The site on this target is hard because it offers two kinds of chemistry at once. Acidic and basic side chains stand close together on exposed beta strands, so a charge placed to satisfy one may offend its neighbor. Around them lie small glycines, a few prolines and some nonpolar side chains, which offer surface but little to grip. A binder has to pair its charges carefully, fill the shallow spots, and decide where a hydrogen bond is worth more than a nonpolar contact.

The target is the Beta-mannosidase Ig-fold domain-containing protein from Novipirellula artificiosorum, possibly one domain of a longer chain. The binder is an antibody Fv, a VH paired with a VL. Every structure and every change in binding described here was computed by a structure prediction model, which scored the interface of each variant; nothing was measured. Residues are numbered straight along each chain as shown, not by an antibody scheme.

Target sequence: MDVHHRPTLKVMFVEDGIQISTDNFARQVTLEVPGGSGTVFEDNYFDLVPGTSRTIRLIHATKGNTVRVSAVSAEPVEVEIP

Starting binder, VH and VL: VH: EVQLQQSGPELVKPGASVKMSCKASGYDFTEYSMHWVKQKPGQGLEWIGYIWPYDGETKYNEKFKGKATLTSDKSSSTAYMELSSLTSEDSAVYYCARKHGGLYWGQGTLVTVSA VL: DIVMTQSPATLSVTPGDRVSLSCRASQSIQNYLHWYRQKSHESPRLLIKYADELESGIPSRFSGSGSGSDFTLSINSVEPEDVGVYYCQNGPVSSLTFGSGTKLEIK

Backbone model:
């Protein structure tokens, strides 16, 4: 882990949900839908190591809404629900 | 019908500040980010940043950090952009745009910086 | 940051021509690519979203294709009202980037 390198999150929607990976250790990866009620993520607030990825299913997703993905010291990444 | 009504043109002096508005109607103002875009005369489009009216979160293009400040007022469904320390390089049309997939644009606010 | 490269810079055509405008991203953006037309003295207007979805109210002569990093906007029969500058724009990333534009003009 490079303690001088802020993690950069890579986020994309795939068939099974939202896929998240990182180029450095990402602590406390957090998903939210700003302004959206009723959307539920099957998992949240997890750590992610380089070389791995997580795919998180969304329940009650509304096309066009934004998922904001953040982690400690990482720039948030926003992706729209297709 | 979704509408973004921007404030009128501004003629301002170098060194001053200007604050423009973007009033949204026809959708839930808090559910979508509001983006701001600069276009100098005869030139392309340059993304400034966004604000989420839901919680006030902002993100800026590095080029505009310290130049632009984005705010919003949920009760009036209005987003604001303030430009500080104006120079002739800030003369442009400034658009607000709601993001829902692509961008849906207001009519623009012309800012002219002149001595 | 992702760089969006549009070509050609200017395209002079005759009404009725089929034209194609290119947009390339410096890295994959999947299908998060949107197209706009800006007529003189107007704000940009959304034409195509998500690379190939025609926006409501846009004539069917417009179409989009591509995914990943190479995208094309096509007009199958150009009309005089299509004069303007066409921009591509990446999303959904936190920072949005526009291409430099392709000016479409009628001979």
């Amino acid at each position: 882990m490079d303690v001088h390198h802020r993690p950069t999150l890579k986020v994309m929607f795939v068939e099974d949900g939202i896929q998240i990976s990182t180029d450095n250790f990402a602590r406390q990866v957090t998903l939210e839908v700003p302004g959206g009620s009723g959307t539920v993520f099957e998992d949240n607030y997890f750590d992610l190591v380089p070389g791995t990825s997580r795919t998180i299913r969304l329940i009650h997703a509304t096309k066009g809404n934004t998922v904001r993905v953040s982690a400690v010291s990482a720039e948030p990444v926003e992706v729209e629900i297709p | 019908e979704v509408q973004l009504q921007q404030s009128g043109p501004e003629l301002v002096k170098p060194g001053a500040s200007v604050k423009m508005s973007c009033k949204a109607s026809g959708y839930d103002f808090t559910e979508y980010s509001m983006h701001w875009v600069k276009q100098k005369p005869g030139q392309g489009l340059e993304w400034i940043g966004y604000i989420w009216p839901y919680d006030g979160e902002t993100k800026y293009n590095e080029k505009f950090k310290g130049k632009a400040t984005l705010t919003s007022d949920k009760s009036s469904s209005t987003a604001y952009m303030e430009l500080s320390s104006l120079t002739s390089e800030d003369s442009a049309v400034y658009y607000c745009a709601r993001k829902h997939g692509g961008l849906y644009w207001g009519q623009g606010t012309l800012v002219t910086v002149s001595a | 940051d992702i760089v969006m490269t549009q070509s050609p810079a200017t395209l002079s055509v005759t009404p009725g021509d089929r034209v194609s405008l290119s947009c390339r991203a410096s890295q994959s953006i999947q299908n998060y690519l949107h197209w706009y037309r800006q007529k003189s003295h107007e704000s940009p207007r959304l034409l195509i979203k998500y690379a190939d979805e025609l926006e409501s109210g846009i004539p069917s002569r417009f179409s989009g294709s591509g995914s990943g990093s190479d995208f094309t906007l096509s007009i199958n029969s150009v009309e005089p009202e299509d004069v303007g500058v066409y921009y591509c724009q990446n999303g959904p990333v936190s920072s949005l980037t526009f291409g430099s534009g392709t000016k479409l003009e009628i001979k």

At the outset, VH reached the target mainly through CDR-H2. Tyr50 lay against target Glu78 and hydrogen-bonded to it, Trp52 covered Pro34, Thr66 and Glu78, and Asp55 formed a salt bridge with Arg68. In CDR-H3, Lys99 paired with Glu80. On VL, Gln30 and Tyr32 used their side chains to hydrogen-bond to the backbone of Phe13 and Glu80.

The first trial put asparagine in place of VH Tyr50, aspartate in place of VL Tyr32 and valine in place of VL Tyr50. All three tyrosines had hydrogen-bonded at the acidic strand, the VH one to Glu78 and the VL pair to Glu80. Think of this trio as a severe downgrade to predicted binding; the starting design stayed the best so far. The model could not settle on a pose it trusted, so there are no new contacts to read. One likely contributor is the new aspartate, which would bring negative charge toward Glu80.

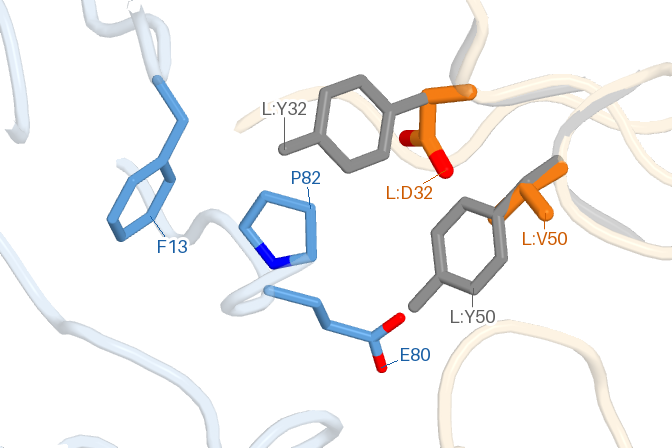
VL Tyr50 to valine and Tyr32 to aspartate, laid onto the earlier design's pose, near target Phe13, Glu80 and Pro82, with old side chains gray, new ones orange and the target's residues blue. Throughout, dashed lines are the polar contacts of just the one model drawn; the text goes by what most predictions agree on, which may be fewer bonds.

The second trial put leucine in place of VH Glu57, in CDR-H2, and histidine in place of VH Gly101, in CDR-H3. Glu57 had rested against Arg68, while Gly101 had offered only a backbone hydrogen bond to Glu80. In this model, the pair appeared to leave the binder better at binding the target, and both substitutions were carried forward. Leu57 still lay against Arg68. His101 kept the backbone hydrogen bond and added contact with Lys63, and VL Tyr32 now touched Val79. The gain may owe something to histidine supplying a side chain where glycine had none, but the two substitutions were not separated.

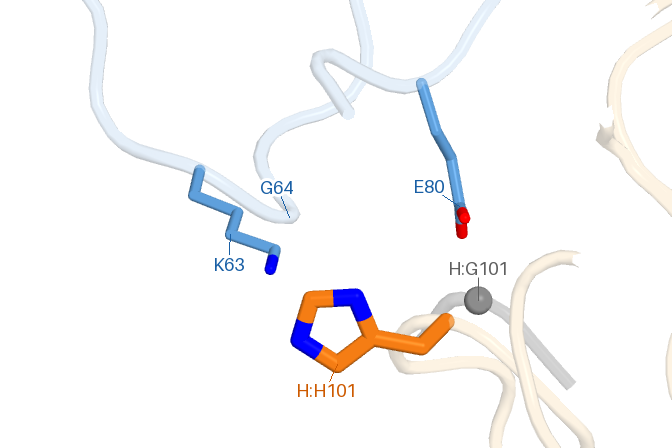
VH Gly101 to histidine, near target Lys63, Gly64 and Glu80.

The third trial put arginine in place of VH Lys99, lysine in place of VH His100 and serine in place of VL Val93. Lys99 had held a salt bridge with Glu80; the other two had made only slight contact, His100 with Glu80 and Val93 with Glu78. With these three introduced, predicted binding to the target improved, and the variant became the best design so far. The contacts do not explain why. Arg99 only grazed Glu80, Lys100 and Ser93 touched the target lightly, and VL Glu53 lost its salt bridge with Lys63. The one clear addition was His101 settling against Gly64.

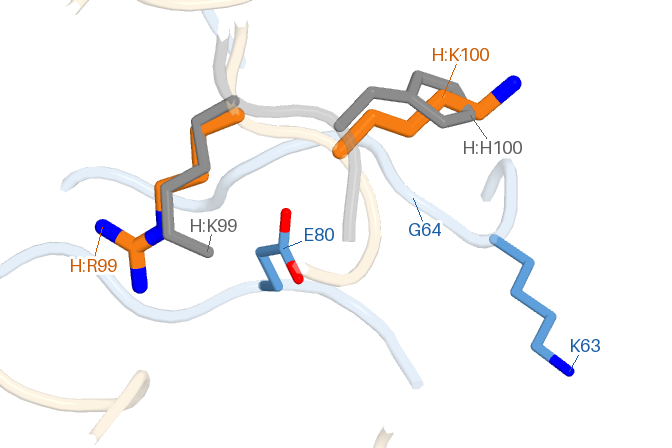
VH His100 to lysine and Lys99 to arginine, near target Lys63, Gly64 and Glu80.

The fourth trial put isoleucine in place of VH Ser33, in CDR-H1, and methionine in place of VL Tyr50, in CDR-L2. Ser33 had held no lasting contact with the target, and Tyr50 had hydrogen-bonded to Glu80. The variant was expected to show stronger binding than the best design so far, and it took that place. Ile33 now pressed against Thr66, and Met50 gave up the hydrogen bond to lie against Pro82. Elsewhere, VH Glu31 hydrogen-bonded to Asn65 and Arg99 to Thr66, while VH Trp52 lost its hydrogen bond to Glu78. A plausible reason is that both new side chains place nonpolar surface against the target.

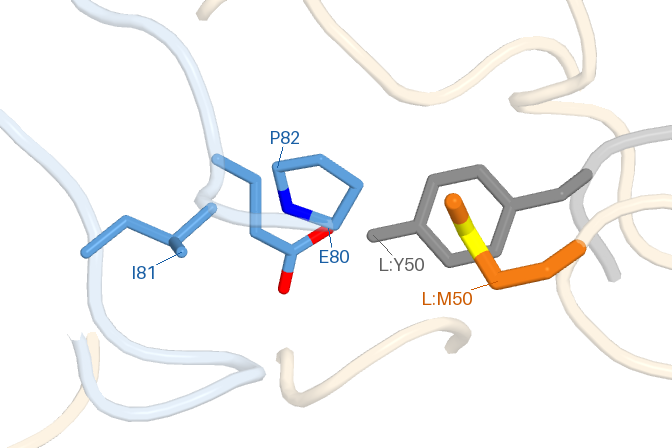
VL Tyr50 to methionine, near target Glu80, Ile81 and Pro82.

The fifth trial put histidine in place of VH Tyr32, phenylalanine in place of VH Tyr50 and tyrosine in place of VH His101. Tyr32 had lain on Gly64, and Tyr50 had both touched and hydrogen-bonded to Glu78. His101 had spanned Lys63, Gly64, Glu80 and Pro82, with side-chain hydrogen bonds to the backbone of Gly64 and Ile81. Think of the three together as a downgrade to predicted binding; the best design so far did not change. Tyr101 kept its hydrogen bonds and most of its contacts, but His32 only skimmed Gly64 and Asn65. Phe50 still lay on Glu78 without the hydrogen bond, a loss that follows from its missing hydroxyl and may have contributed.

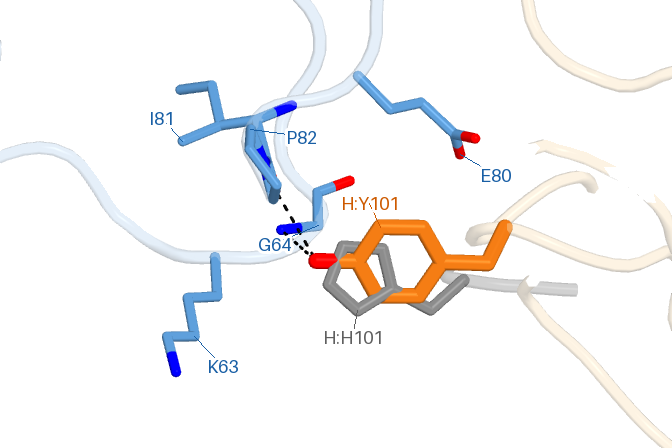
VH His101 to tyrosine, near target Lys63, Gly64, Glu80, Ile81 and Pro82.

The sixth trial put glutamine in place of VH Leu57 and leucine in place of VH Lys100. Leu57 had rested on Arg68, and Lys100 had lightly touched Lys63, Gly64 and Glu80. In this model, the pair appeared to leave the binder far worse at binding the target, so neither was kept. On paper the contacts looked richer, with Gln57 hydrogen-bonding to Arg68 and Glu78 and Leu100 lying on Gly64. VH Glu31 did lose its contact with Gly35, but that hardly accounts for so large a drop.

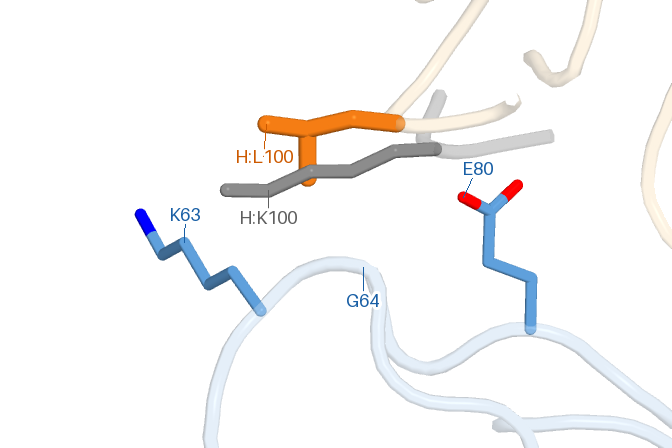
VH Lys100 to leucine, near target Lys63, Gly64 and Glu80.

The seventh trial put alanine in place of VH Tyr32, threonine in place of VL Gln30 and leucine in place of VL Ser94. Tyr32 had covered Gly64. Gln30 had lain on Met12 and hydrogen-bonded to the backbone of Phe13, and Ser94 had touched and hydrogen-bonded to Glu78. With all three introduced, predicted binding weakened greatly, and the best design so far stood. Ala32 and Thr30 held no lasting contact, while Leu94 kept touching Glu78 without the hydrogen bond. The likely reason is lost reach, since alanine and threonine are much smaller than the residues they replaced.

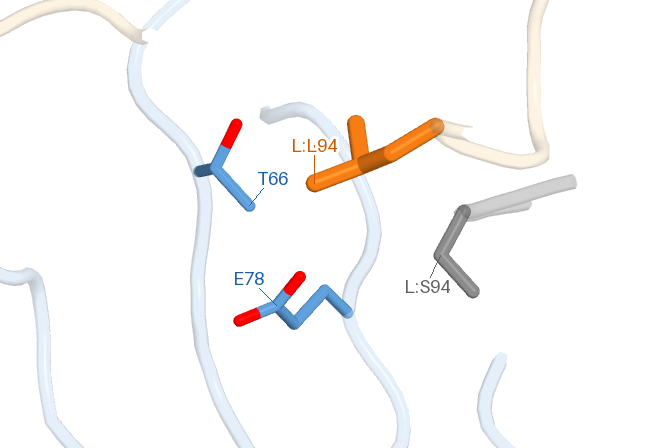
VL Ser94 to leucine, near target Thr66 and Glu78.

The eighth trial put isoleucine in place of VH Leu57 and methionine in place of VL Tyr32. Leu57 had lain on Arg68; Tyr32 had rested on Glu80 and hydrogen-bonded to its backbone. The variant was predicted to bind more weakly than the best design so far, which was retained. Both new side chains made only glancing contact, Ile57 with Arg68 and Met32 with Glu80. Methionine has no hydroxyl to replace tyrosine's hydrogen bond, which may be part of the cost.

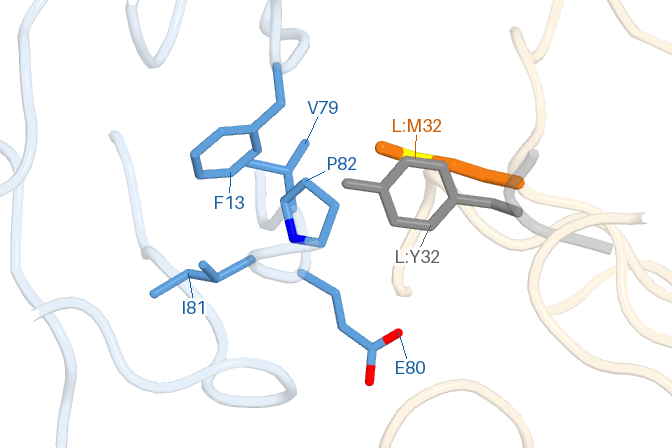
VL Tyr32 to methionine, near target Phe13, Val79, Glu80, Ile81 and Pro82.

The ninth trial put glutamate in place of VH Asp28 and arginine in place of VL Pro92. Both old residues sat at the margin, Asp28 brushing Gly35 and Pro92 brushing Glu78, Val79 and Glu80. Think of this pair as a neutral edit for predicted binding; it was not carried forward. Glu28 lost its contact, and Arg92 shifted to light touches on Val11, Met12 and Glu78. VH Arg99 also let go of Thr66 and Glu80, while Lys100 settled on Gly64. The small effect fits positions that contributed little to begin with.

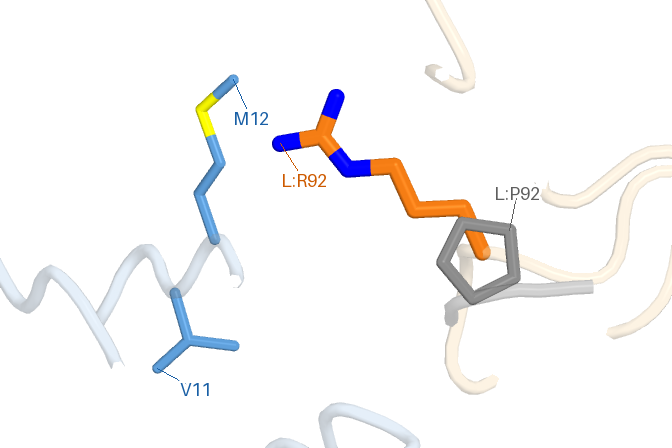
VL Pro92 to arginine, near target Val11 and Met12.

The tenth trial put leucine in place of VH Ile33 and valine in place of VL Gly91, in CDR-L3. Ile33 had pressed against Thr66, and Gly91 had only grazed Glu80. In this model, the pair appeared to leave the binder far worse at binding the target, and the best design so far was unchanged. No trustworthy pose emerged, so the contacts cannot say which substitution did the harm. Valine adds bulk where glycine had none, which may have crowded the loop.

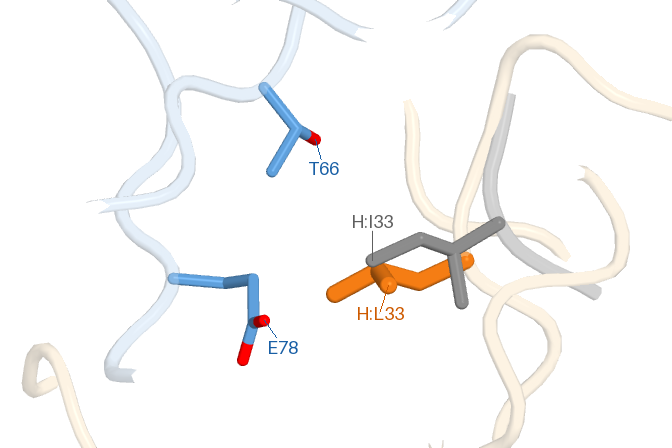
VH Ile33 to leucine, near target Thr66 and Glu78.

The eleventh trial put valine in place of VH Leu57 and alanine in place of VL Ser94. Leu57 had lain on Arg68, and Ser94 had touched and hydrogen-bonded to Glu78. With both introduced, predicted binding stayed about the same, and the best design so far was kept. Val57 still rested on Arg68. Ala94 merely brushed Glu78, and VH Arg99 lost its hydrogen bond to Thr66. Valine may serve here because it is nonpolar like leucine.

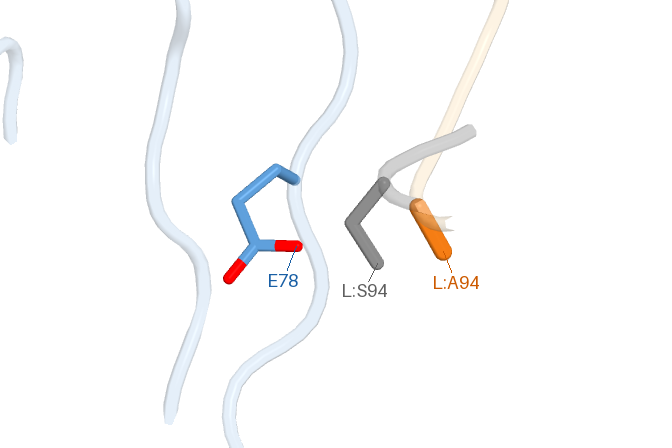
VL Ser94 to alanine, near target Glu78.

The twelfth trial put proline in place of VH Lys100, leucine in place of VL Pro92 and aspartate in place of VL Ser94. Lys100 and Pro92 had made only light contacts, while Ser94 had hydrogen-bonded to Glu78. The variant was expected to show far weaker binding than the best design so far, and it was set aside. Pro100 lay on Gly64, Leu92 held nothing, and Asp94 grazed Val77 and Glu78. VH Glu31 and Arg99 lost their hydrogen bonds to Asn65 and Thr66. Aspartate beside Glu78 sets two negative charges together, a probable penalty.

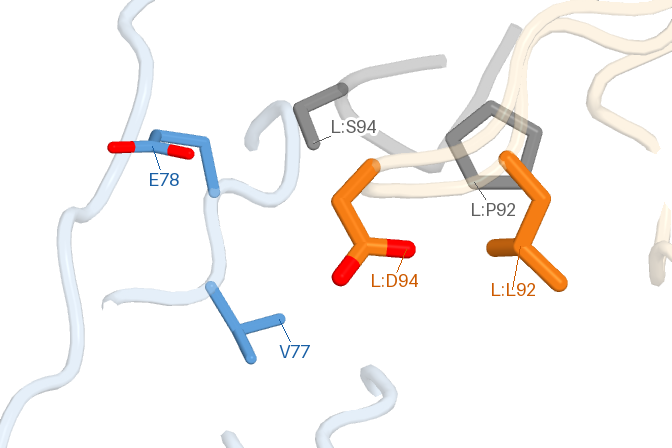
VL Ser94 to aspartate and Pro92 to leucine, near target Val77 and Glu78.

The thirteenth trial again put valine in place of VH Leu57, this time with valine in place of VL Met50. Leu57 had rested on Arg68 and Met50 on Pro82. Think of this pair as a severe downgrade to predicted binding; the best design so far remained. Val57 kept its contact with Arg68, but Val50 held none. Because Val57 had been part of a neutral pair before, suspicion falls on Val50, whose shorter side chain may not reach Pro82.

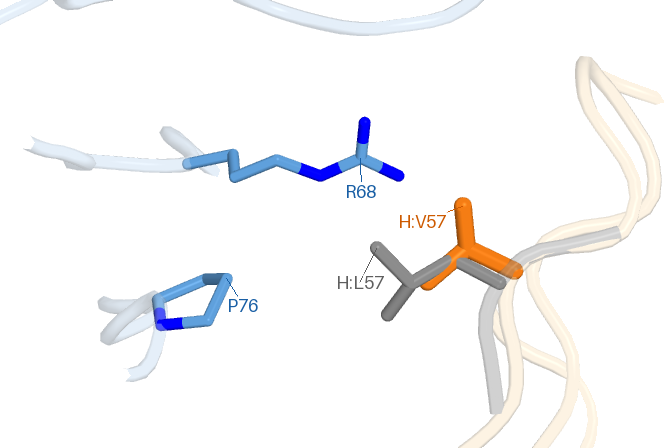
VH Leu57 to valine, near target Arg68 and Pro76.

The fourteenth trial put glutamate in place of VH Asp55 and asparagine in place of VL Ser94. Asp55 had formed a salt bridge with Arg68, and Ser94 had hydrogen-bonded to Glu78. In this model, the pair appeared to leave the binder far worse at binding the target, and neither was carried forward. Glu55 only skimmed Pro34 and Arg68, and Asn94 hydrogen-bonded to Thr66 instead. Glutamate has the right charge but a longer side chain, and losing the salt bridge probably hurt.

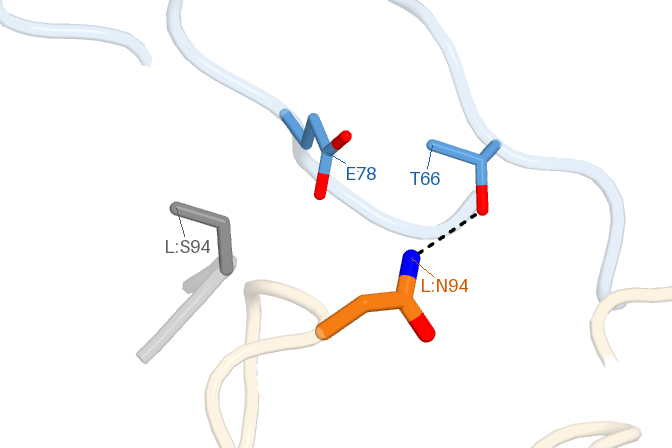
VL Ser94 to asparagine, near target Thr66 and Glu78.

The fifteenth trial put arginine in place of VH Tyr54 and lysine in place of VH Leu57. Tyr54 had lain across Pro34 and Gly35, and Leu57 on Arg68. With both introduced, predicted binding weakened greatly, and the best design so far held. Arg54 stayed on Gly35 and hydrogen-bonded to the backbone of Pro34, but Lys57 sat close to Arg68. Two positive charges side by side should repel, which is the likeliest cost.

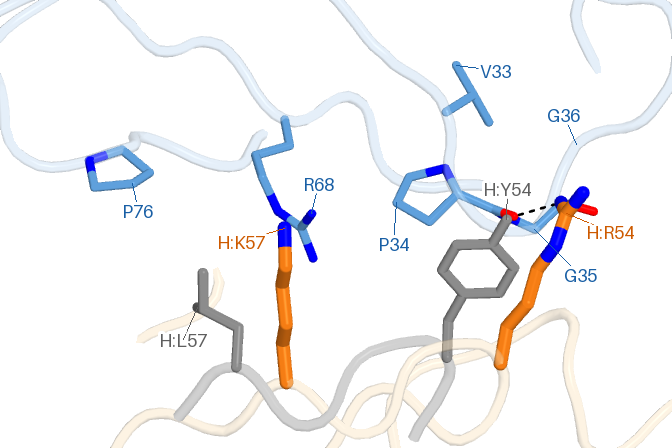
VH Tyr54 to arginine and Leu57 to lysine, near target Val33, Pro34, Gly35, Gly36, Arg68 and Pro76.

The sixteenth trial put phenylalanine in place of VH Thr30 and lysine in place of VH Tyr32. Thr30 had brushed Pro34 and Gly35, and Tyr32 had lain on Gly64. The variant was predicted to bind more weakly than the best design so far, which stayed in place. Phe30 touched the same two residues no more firmly. Lys32 hydrogen-bonded to Asn65, while VH Glu31 lost its own hydrogen bond there. Lysine also lacks the aromatic surface that tyrosine had laid on Gly64, which may matter more.

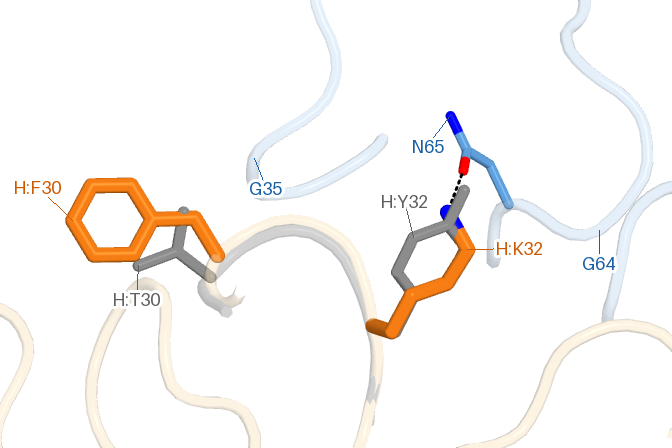
VH Tyr32 to lysine and Thr30 to phenylalanine, near target Gly35, Gly64 and Asn65.

The seventeenth trial put phenylalanine in place of VH Tyr54 and arginine in place of VH Leu57. Tyr54 had covered Pro34 and Gly35, and Leu57 had rested on Arg68. Think of this pair as a downgrade to predicted binding; the best design so far was kept. Phe54 held the same contacts as tyrosine. Arg57 gained salt bridges with Glu75 and Glu78 and lay on Pro76, yet it also sat near Arg68, and that repulsion may have outweighed the gains.

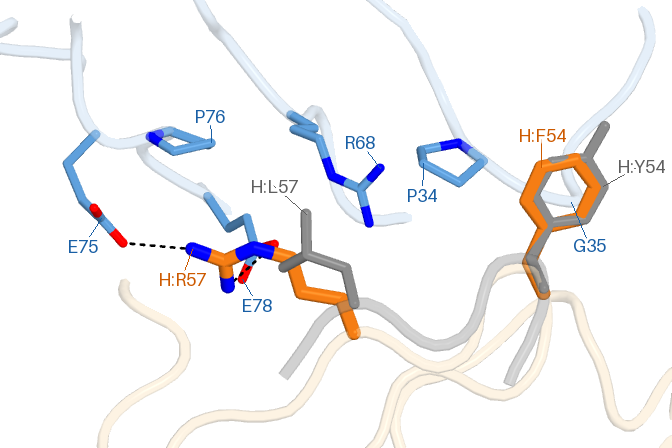
VH Leu57 to arginine and Tyr54 to phenylalanine, near target Pro34, Gly35, Arg68, Glu75, Pro76 and Glu78.

The eighteenth trial put threonine in place of VH Ile33, methionine in place of VL Tyr32 and tyrosine in place of VL Met50. Ile33 had pressed on Thr66, Tyr32 had hydrogen-bonded to the backbone of Glu80, and Met50 had lain on Pro82. In this model, the three appeared to leave the binder far worse at binding the target, and none was kept. Tyr50 touched Pro82 and regained a hydrogen bond to Glu80, and Met32 moved onto Pro82. Thr33 held no lasting contact, and VH Arg99 and His101 came away from Glu80. Threonine's smaller, more polar side chain may be a poorer fit than isoleucine.

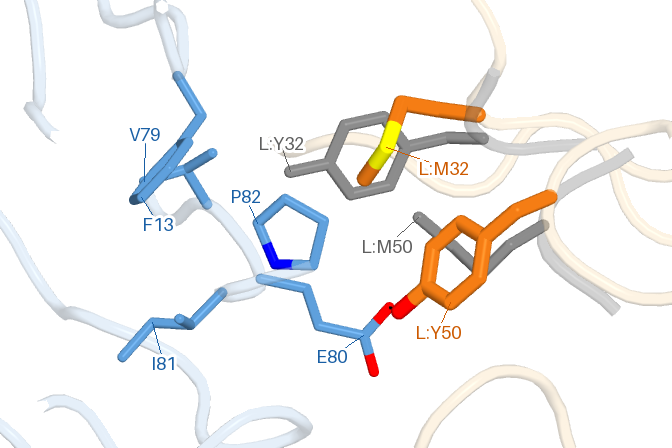
VL Tyr32 to methionine and Met50 to tyrosine, near target Phe13, Val79, Glu80, Ile81 and Pro82.

The overall best was therefore the design reached in the fourth trial, predicted to bind far better than the start. It carries Ile33, Leu57, Arg99, Lys100 and His101 in VH, and Met50 and Ser93 in VL.

Final binder, VH and VL: VH: EVQLQQSGPELVKPGASVKMSCKASGYDFTEYIMHWVKQKPGQGLEWIGYIWPYDGLTKYNEKFKGKATLTSDKSSSTAYMELSSLTSEDSAVYYCARRKHGLYWGQGTLVTVSA VL: DIVMTQSPATLSVTPGDRVSLSCRASQSIQNYLHWYRQKSHESPRLLIKMADELESGIPSRFSGSGSGSDFTLSINSVEPEDVGVYYCQNGPSSSLTFGSGTKLEIK

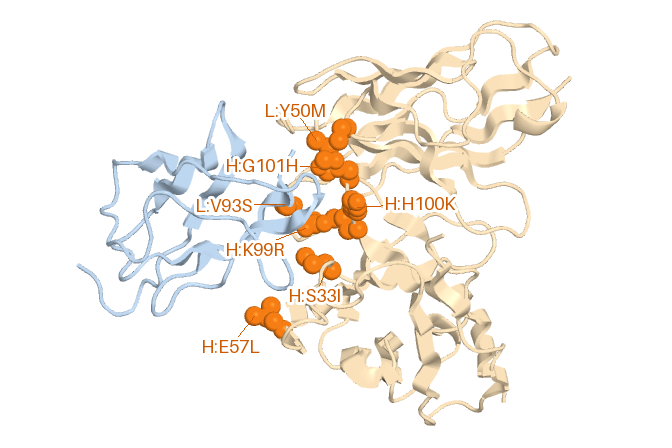
The whole final complex, target pale blue and binder pale orange, with the side chains that differ from the start shown as orange spheres.

What the predictions favor is a binder that pairs charge only where the partner is clear and covers the rest with well-fitted nonpolar or aromatic surface. In VH, position 33 favors isoleucine against Thr66; serine, leucine and threonine all belonged to weaker variants. Position 57, beside Arg68, favors leucine, with valine apparently tolerated, and lysine and arginine are best avoided there. Asp55 is worth keeping for its salt bridge with Arg68, since even glutamate came with a large loss. Tyrosine is the safest choice at 32, 50 and 54, facing Gly64, Glu78 and the Pro34–Gly35 loop. At 101, histidine did well, reaching Lys63, Gly64, Glu80 and Pro82, whereas the tyrosine variant was weaker in company with two other changes.

In VL, position 50 favors methionine, long enough to lie on Pro82; valine accompanied large losses twice. Tyr32 and Gln30 are best left to hydrogen-bond to the backbone of Glu80 and Phe13. Position 94, next to Glu78, seems to want a small side chain: serine and alanine served, while leucine, asparagine and aspartate all appeared in much weaker variants. The margins, VH 28 and VL 92, seem to offer little to gain.

Most of these substitutions were tried in company, so the lessons about single positions remain inferences. The broadest caution is that an added hydrogen bond or salt bridge did not guarantee better predicted binding. On this target, the predictions favor keeping positive charge away from Arg68, negative charge away from Glu78 and Glu80, and the nonpolar contacts with Thr66 and Pro82 intact.